Q: What is the starting design, and how does it sit on its target?

A: It is an 80-residue helical minibinder against a DUF4468 domain-containing protein from Bacteroidota. All structures and binding effects here are predictions from modelled interfaces, not measurements.

Target: MPIDEDTKLITYKEVVWQEGESAKLYTTAISWINANYKNPNEVTSVREPENGKLVLNPRFKIFNVDKKGVQTDGGIIKYTLKLEFKPNRYRYVFTDFNLQAVSKYPLERWLDKKDPQYTPACDNYLYQVDTTVNGIIKSLKKGMVPKVTKVDEW

Starting design: SNYMLEQYIKAIQENNELIKASSDKKEITAYIQRALKYLDELVDLLKKKKIPEDEPVYIAAAKAEDELLALYFKFLKDNA

Predicted structure:
């Protein structure tokens, strides 16, 4: 799991080169959000087009899978996705991962094998998080590439 | 107002007792799944009502959750 050295939190971040004005990159990201989230307005907490900034608070389920392949719900993971846009580049930051709970439950607890709740199942949960986040990153990068502009050129 | 919150807390507590009383893996799995569903609804309702963390009902919810999660992760450990 990638860790930010300053915050000590699980963090996936990258500056991605993508041709375009910051305003265009912002609106392209809005299109990606609308296409990839059932409730875009609920998931988006910050919309600052003038500052090239979006903040989302998405969530996804994790599962237990036994040796026979039977799947049961393992909980809901909440996280923060921050998107920032500048000329010819954007930055994503996935961080602040928590198990949805009444009390704050940071996923960093599952990195600590001395935690009373640590079990080998936690390693599988972190694997599901990693797989899910990397899948979202691939989807975002694909969604940020202009599709129609190249087709309309003659 | 607090009545619905208290009902969710009670439902979780009752499932916690059923988990502790059972030795049947299928029964325990069913009780855990049901309690986790009640927990998700409780969390959403606490957020919707903007209940402060120092309110007695919030503290009671956190306590019911603490017990449920301890039972849940113990069950996962025992059946690894």
């Amino acid at each position: 799991m990638p860790i930010d050295e300053d915050t000590k939190l699980i963090t996936y971040k990258e500056v991605v080169w993508q041709e375009g004005e910051s305003a265009k990159l912002y609106t392209t990201a809005i299109s990606w959000i609308n296409a990839n989230y059932k409730n875009p307005n609920e998931v988006t907490s910050v919309r600052e087009p003038e500052n090239g900034k979006l903040v989302l608070n998405p969530r996804f389920k994790i599962f237990n899978v036994d040796k026979k392949g039977v799947q049961t719900d393992g909980g809901i993971i909440k996280y923060t996705l921050k998107l920032e846009f500048k000329p010819n580049r954007y930055r994503y930051v996935f961080t602040d991962f928590n198990l949805q709970a009444v009390s704050k439950y940071p996923l960093e607890r599952w990195l600590d094998k001395k935690d009373p709740q640590y079990t080998p199942a936690c390693d599988n949960y972190l694997y599901q998080v990693d797989t899910t986040v990397n899948g979202i990153i691939k989807s975002l990068k694909k969604g940020m590439v202009p599709k129609v502009t190249k087709v309309d050129e003659w | 107002s607090n009545y619905m919150l208290e009902q969710y807390i009670k439902a979780i507590q009752e499932n916690n007792e059923l988990i502790k009383a059972s030795s049947d893996k299928k029964e325990i799995t069913a009780y855990i799944q049901r309690a986790l569903k009640y927990l998700d609804e409780l969390v959403d309702l606490l957020k919707k009502k903007k209940i402060p963390e120092d309110e007695p009902v919030y503290i009671a919810a956190a306590k019911a959750e603490d017990e449920l999660l301890a039972l849940y992760f113990k069950f996962l450990k025992d059946n690894a």

The binder's second and third helices form the interface. Its V43, L46, Y58, A61 and E65 gather around V102 in a target loop, and its D44 forms a salt bridge with target R59. Further along the third helix, Y72, F73 and L76 reach a patch that includes target W110 and Y125.

Q: The first trial is E65L. Is it predicted to be tolerated without loss of affinity?

A: No, much affinity is predicted to be lost. Binder E65 lies against target A101 and V102 and hydrogen-bonds to the backbone of V102 and S103. Leucine's side chain cannot make such bonds, which may be why the variant finds no reliable placement.

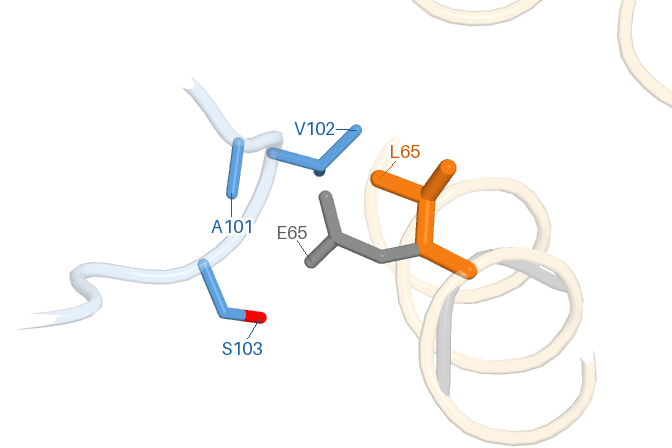
E65L overlaid on the earlier pose beside target A101, V102 and S103, with the old side chain gray, the new one orange and target residues blue. The close-ups each come from a single predicted structure, whose polar contacts are dashed; only those that persist from model to model count as bonds in the text.

Q: Assuming the A61V and E65W variant were built, would it beat the running best at binding the target?

A: Probably not; it is predicted to fall far short. Both binder positions originally touch target V102. Valine adds bulk at 61, and tryptophan puts a large ring where glutamate bonded to the loop. Either could crowd the site, but the model gives no dependable structure to check.

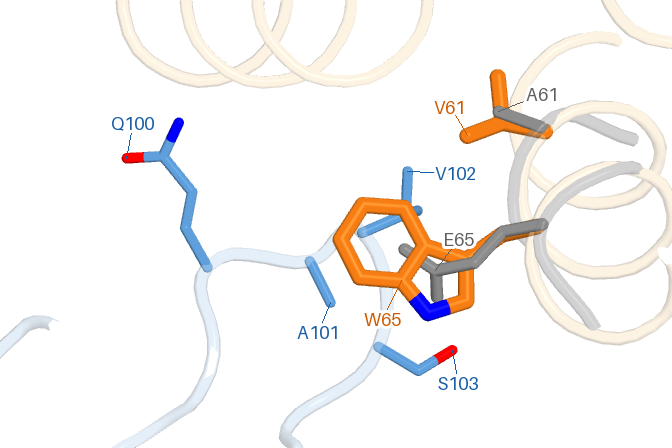
A61V and E65W overlaid on the earlier pose, with target Q100 through S103.

Q: With Q13K, is binding tightened or loosened?

A: Seemingly neither, as modelled. Position 13 is on the binder's first helix and makes no lasting target contact as glutamine or lysine, so the added charge probably goes unnoticed. The starting design remains the running best.

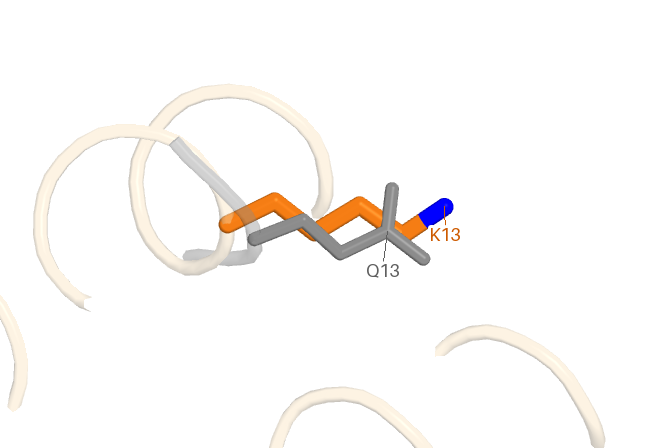
Q13K, with no target residue near enough to draw.

Q: Does the variant with V43T and D44E lose affinity for the target?

A: Yes, the predicted loss is large, and the binding mode becomes uncertain. Binder V43 rests on target Q100, A101 and V102, and threonine swaps one of its methyl groups for a hydroxyl. Glutamate keeps the charge of D44 but reaches further, possibly spoiling the salt bridge to target R59. Their effects cannot be separated.

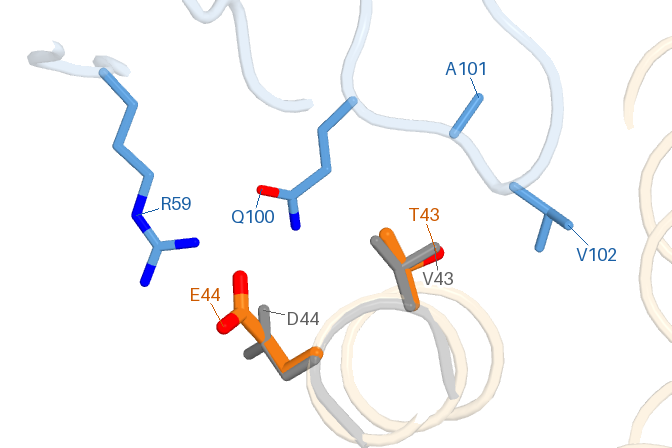
V43T and D44E overlaid on the earlier pose, with target R59 and Q100 through V102.

Q: Is binding preserved in the D44T variant?

A: No, it is predicted to be greatly reduced, with no trustworthy complex. Neutral threonine cannot form the salt bridge to target R59. Since this substitution stands alone, it suggests that the aspartate helps anchor the second helix.

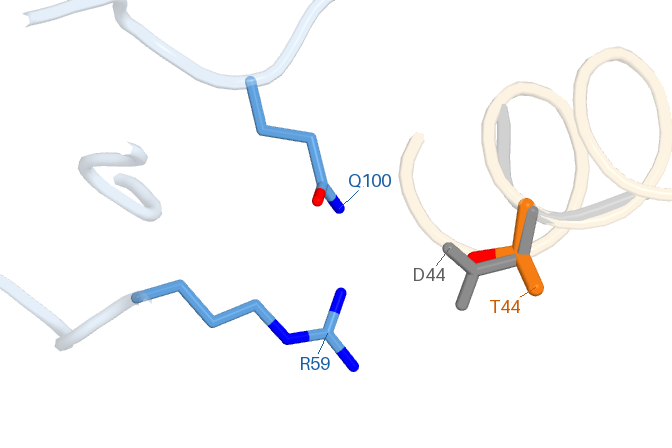
D44T overlaid on the earlier pose, with target R59 and Q100.

Q: Are Y58S and E65K together tolerated without loss of affinity?

A: No, predicted affinity drops sharply. Binder Y58 both touches target V102 and hydrogen-bonds to its backbone, and serine is probably too short for either job. Lysine at 65 reverses the charge and cannot accept hydrogen bonds as glutamate does. Two holds on one loop change at once, and the model cannot settle on a placement.

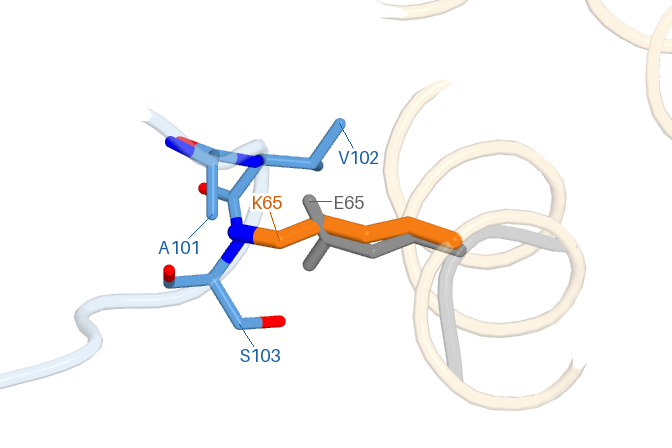
E65K overlaid on the earlier pose, with target A101, V102 and S103.

Q: Would a variant pairing L46S with E65K beat the running best?

A: Probably not; the prediction puts it far behind, without a convincing fit. Binder L46 supplies part of the hydrophobic cover for target V102, which a small, polar serine would likely give up. E65K could account for both this result and the previous one, so neither serine can be judged separately.

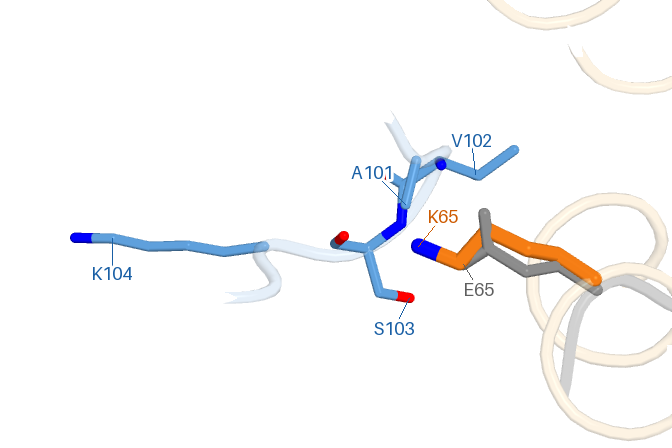
E65K overlaid on the earlier pose, with target A101 through K104.

Q: With F73Y, is binding tightened or loosened?

A: Greatly loosened, by the look of the prediction. Binder F73 nestles against target W110, Q117 and C122. Tyrosine adds only a hydroxyl, but that group may lack room or a hydrogen-bond partner there. The modelled arrangement is too uncertain to say which.

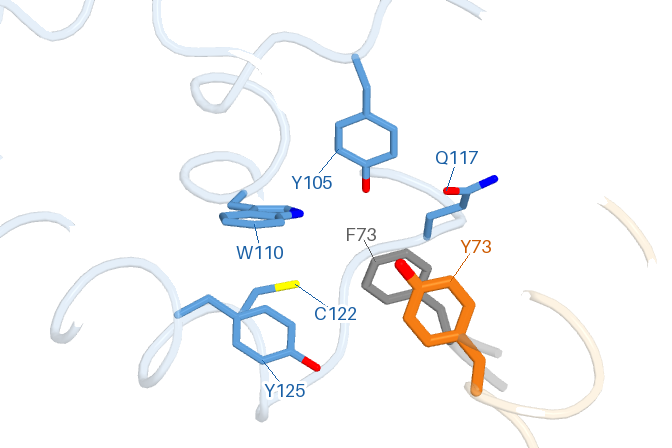
F73Y with target Y105, W110, Q117, C122 and Y125.

Q: Does the E65V variant lose affinity?

A: Yes, heavily, according to the model, which finds no clear way to dock it. Like leucine, valine cannot reproduce glutamate's bonds to the backbone of target V102 and S103. Together, these single substitutions suggest that position 65 needs a polar group, despite its hydrophobic neighbours.

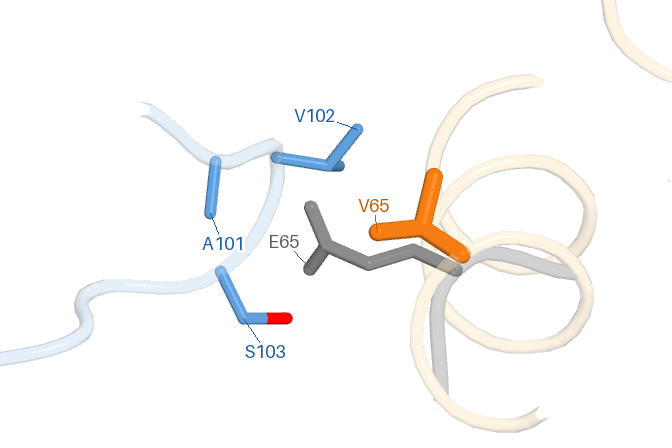
E65V overlaid on the earlier pose, with target A101, V102 and S103.

Q: Is binding preserved with A61V and E65D?

A: No, it is predicted to be much reduced, and the binder's placement is unresolved. Aspartate keeps the charge at 65 but is shorter and may meet the target's backbone poorly. Valine at 61 may instead crowd target V102. Either substitution could be responsible.

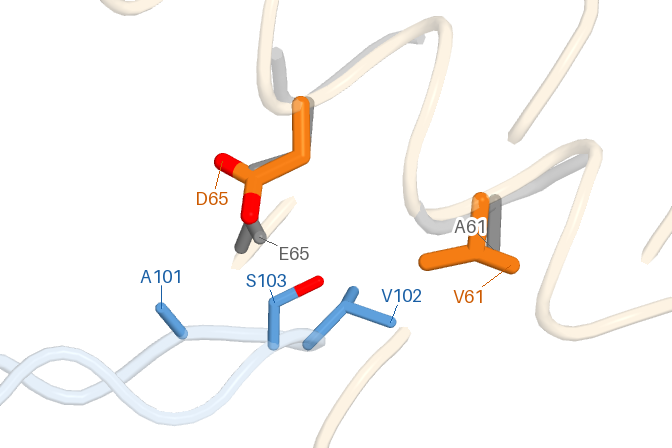
A61V and E65D overlaid on the earlier pose, with target A101, V102 and S103.

Q: Is D40N tolerated without loss of affinity?

A: Yes, and predicted affinity even improves greatly, making this the running best. D40, on the binder's second helix, only grazes target I76 and Q100. N40 settles against I76 and makes a backbone hydrogen bond with Q100. Elsewhere, binder D44 gains a hydrogen bond to Q100, and binder Q33 and F73 gain packing against target D73 and Y105, respectively. A neutral amide is plausibly easier than a carboxylate to bury beside isoleucine, letting the binder sit closer.

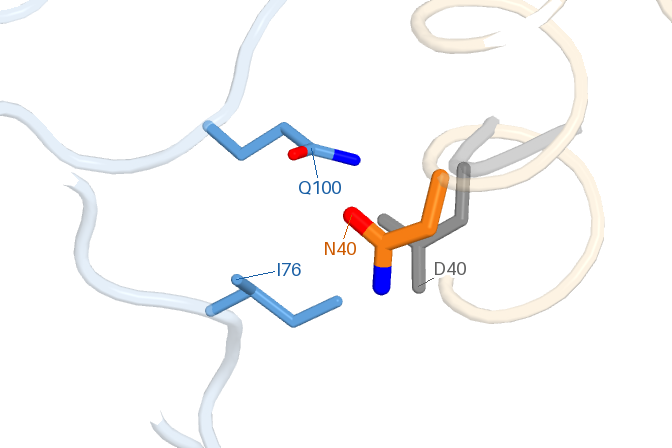
D40N with target I76 and Q100.

Q: If L36N and L42V were added, would the variant beat the running best?

A: Probably not; it is expected to fall well short of the D40N design. Binder L36 and L42 only brush target D73 and V102, respectively. In the variant the binder sits differently, with N36 against target W17 and V42 making no consistent contact. Such light original contacts do not explain the shift, though the leucines might support the binder's own fold.

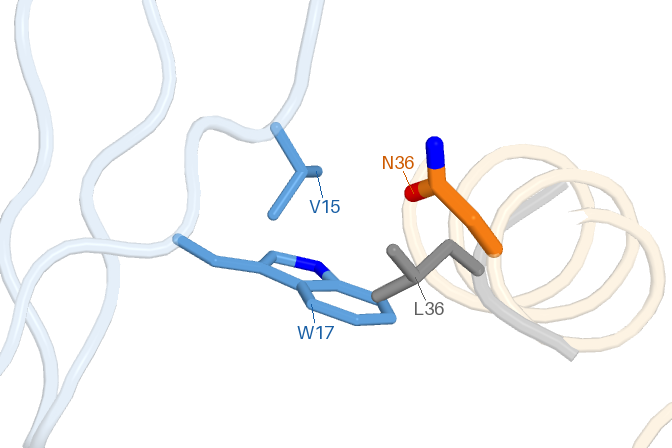
L36N with target V15 and W17, the earlier binder overlaid on the new pose.

Q: With N40F and Y72M, is binding tightened or loosened?

A: Loosened a great deal in the prediction, with no credible bound arrangement. Phenylalanine puts a bulky ring where binder N40 fits against target I76 and Q100. Methionine lacks the hydroxyl that lets binder Y72 hydrogen-bond to target N64 and Y125. Either change might unseat the binder.

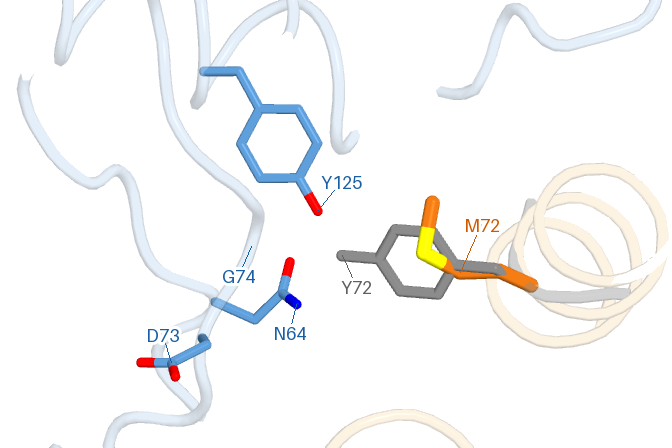
Y72M overlaid on the earlier pose, with target N64, D73, G74 and Y125.

Q: Does the variant with E65N and L76Y lose affinity?

A: No, it gains predicted affinity and becomes the running best, keeping D40N. Binder N65 retains the packing and backbone hydrogen bond with target V102, while giving up the contacts with A101 and S103. At 76, leucine lay against target Y125, whereas tyrosine lies against N64. Binder T29 and L36 also gain packing on target T72 and G74, respectively, and binder Y72 bonds to the backbone of G74.

Neither substitution can take the credit alone. Still, position 65 evidently can do without a negative charge, perhaps provided it keeps a suitable hydrogen bond to the loop.

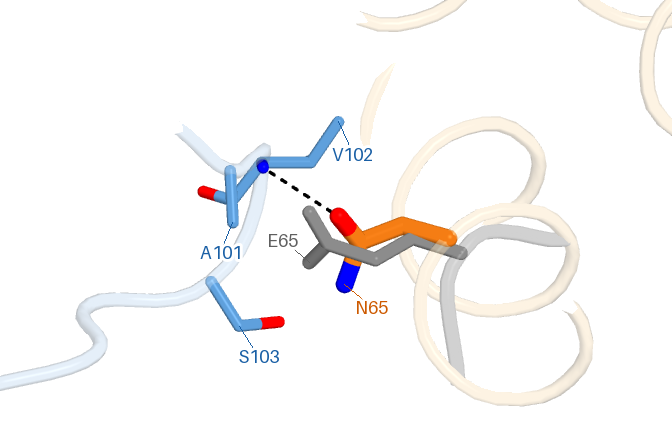
E65N with target A101, V102 and S103.

Q: Is binding preserved with L46E and K77T?

A: No, the model predicts a steep reduction and cannot place the binder with confidence. Glutamate at 46 puts a charge where leucine covered hydrophobic target V102. Threonine at 77 may be too short to lie against target T119 as lysine does. Their shares of the loss are unknown.

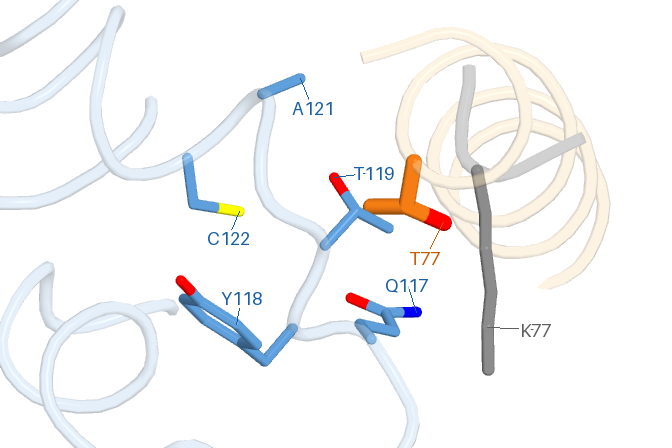
K77T overlaid on the earlier pose, with target Q117, Y118, T119, A121 and C122.

Q: Are L39I and F73I tolerated without loss of affinity?

A: No, predicted affinity falls, so the running best stands. Binder position 39 only skims the target loop with either side chain. F73 touches target Y105, W110, Q117 and C122, while I73 keeps only Q117 and picks up T119.

Contacts shift elsewhere too. Binder N40 trades its backbone bond with target Q100 for another hydrogen bond to that residue, D44 loses its bond to Q100, and L36 leaves target G74. Binder A62 and N65 gain contact with target V102 and A101, respectively. Losing the aromatic ring is a plausible cause of the decline, though L39I may contribute.

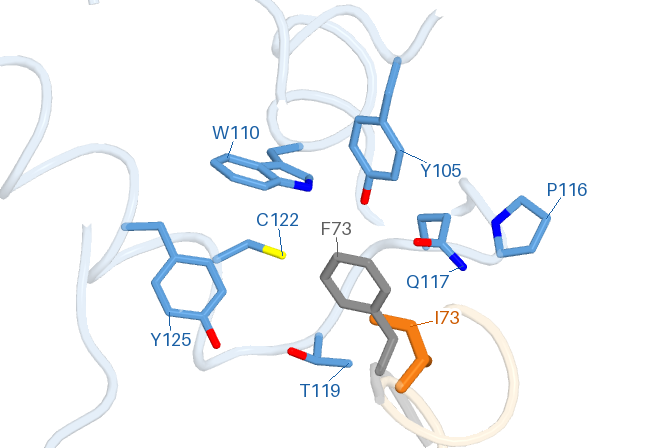
F73I with target Y105, W110, P116, Q117, T119, C122 and Y125.

Q: Which design is best overall?

A: The one carrying D40N, E65N and L76Y. Its interface is modelled with confidence, and it is predicted to bind far better than the starting design.

Final design: SNYMLEQYIKAIQENNELIKASSDKKEITAYIQRALKYLNELVDLLKKKKIPEDEPVYIAAAKANDELLALYFKFYKDNA

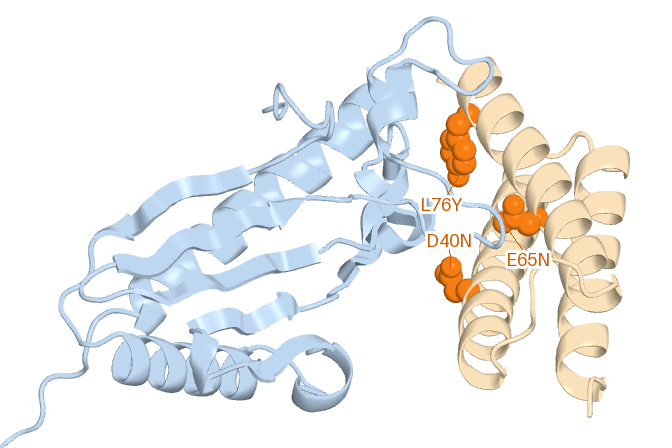
The final complex, with the target pale blue, the binder pale orange and the side chains changed from the start as orange spheres.

Q: What does this target want from a binder?

A: The predictions favor a close fit around target V102: hydrophobic cover from binder V43, L46 and A61, with hydrogen bonds to its backbone from Y58 and a polar residue at 65. Glutamate serves there, as does asparagine alongside Y76, which rests on target N64.

The clearest evidence comes from single substitutions. They favor neutral asparagine over aspartate at binder position 40, beside target I76 and Q100; aspartate at 44, facing target R59; and phenylalanine at 73, against target W110 and its neighbours. They argue against leucine or valine at 65, threonine at 44 and tyrosine at 73.

Paired substitutions suggest, less firmly, keeping binder Y72 for its bonds to target N64 and Y125, retaining the leucines at 36 and 42, and avoiding extra bulk at 40 and 61 or polar side chains at 43 and 46.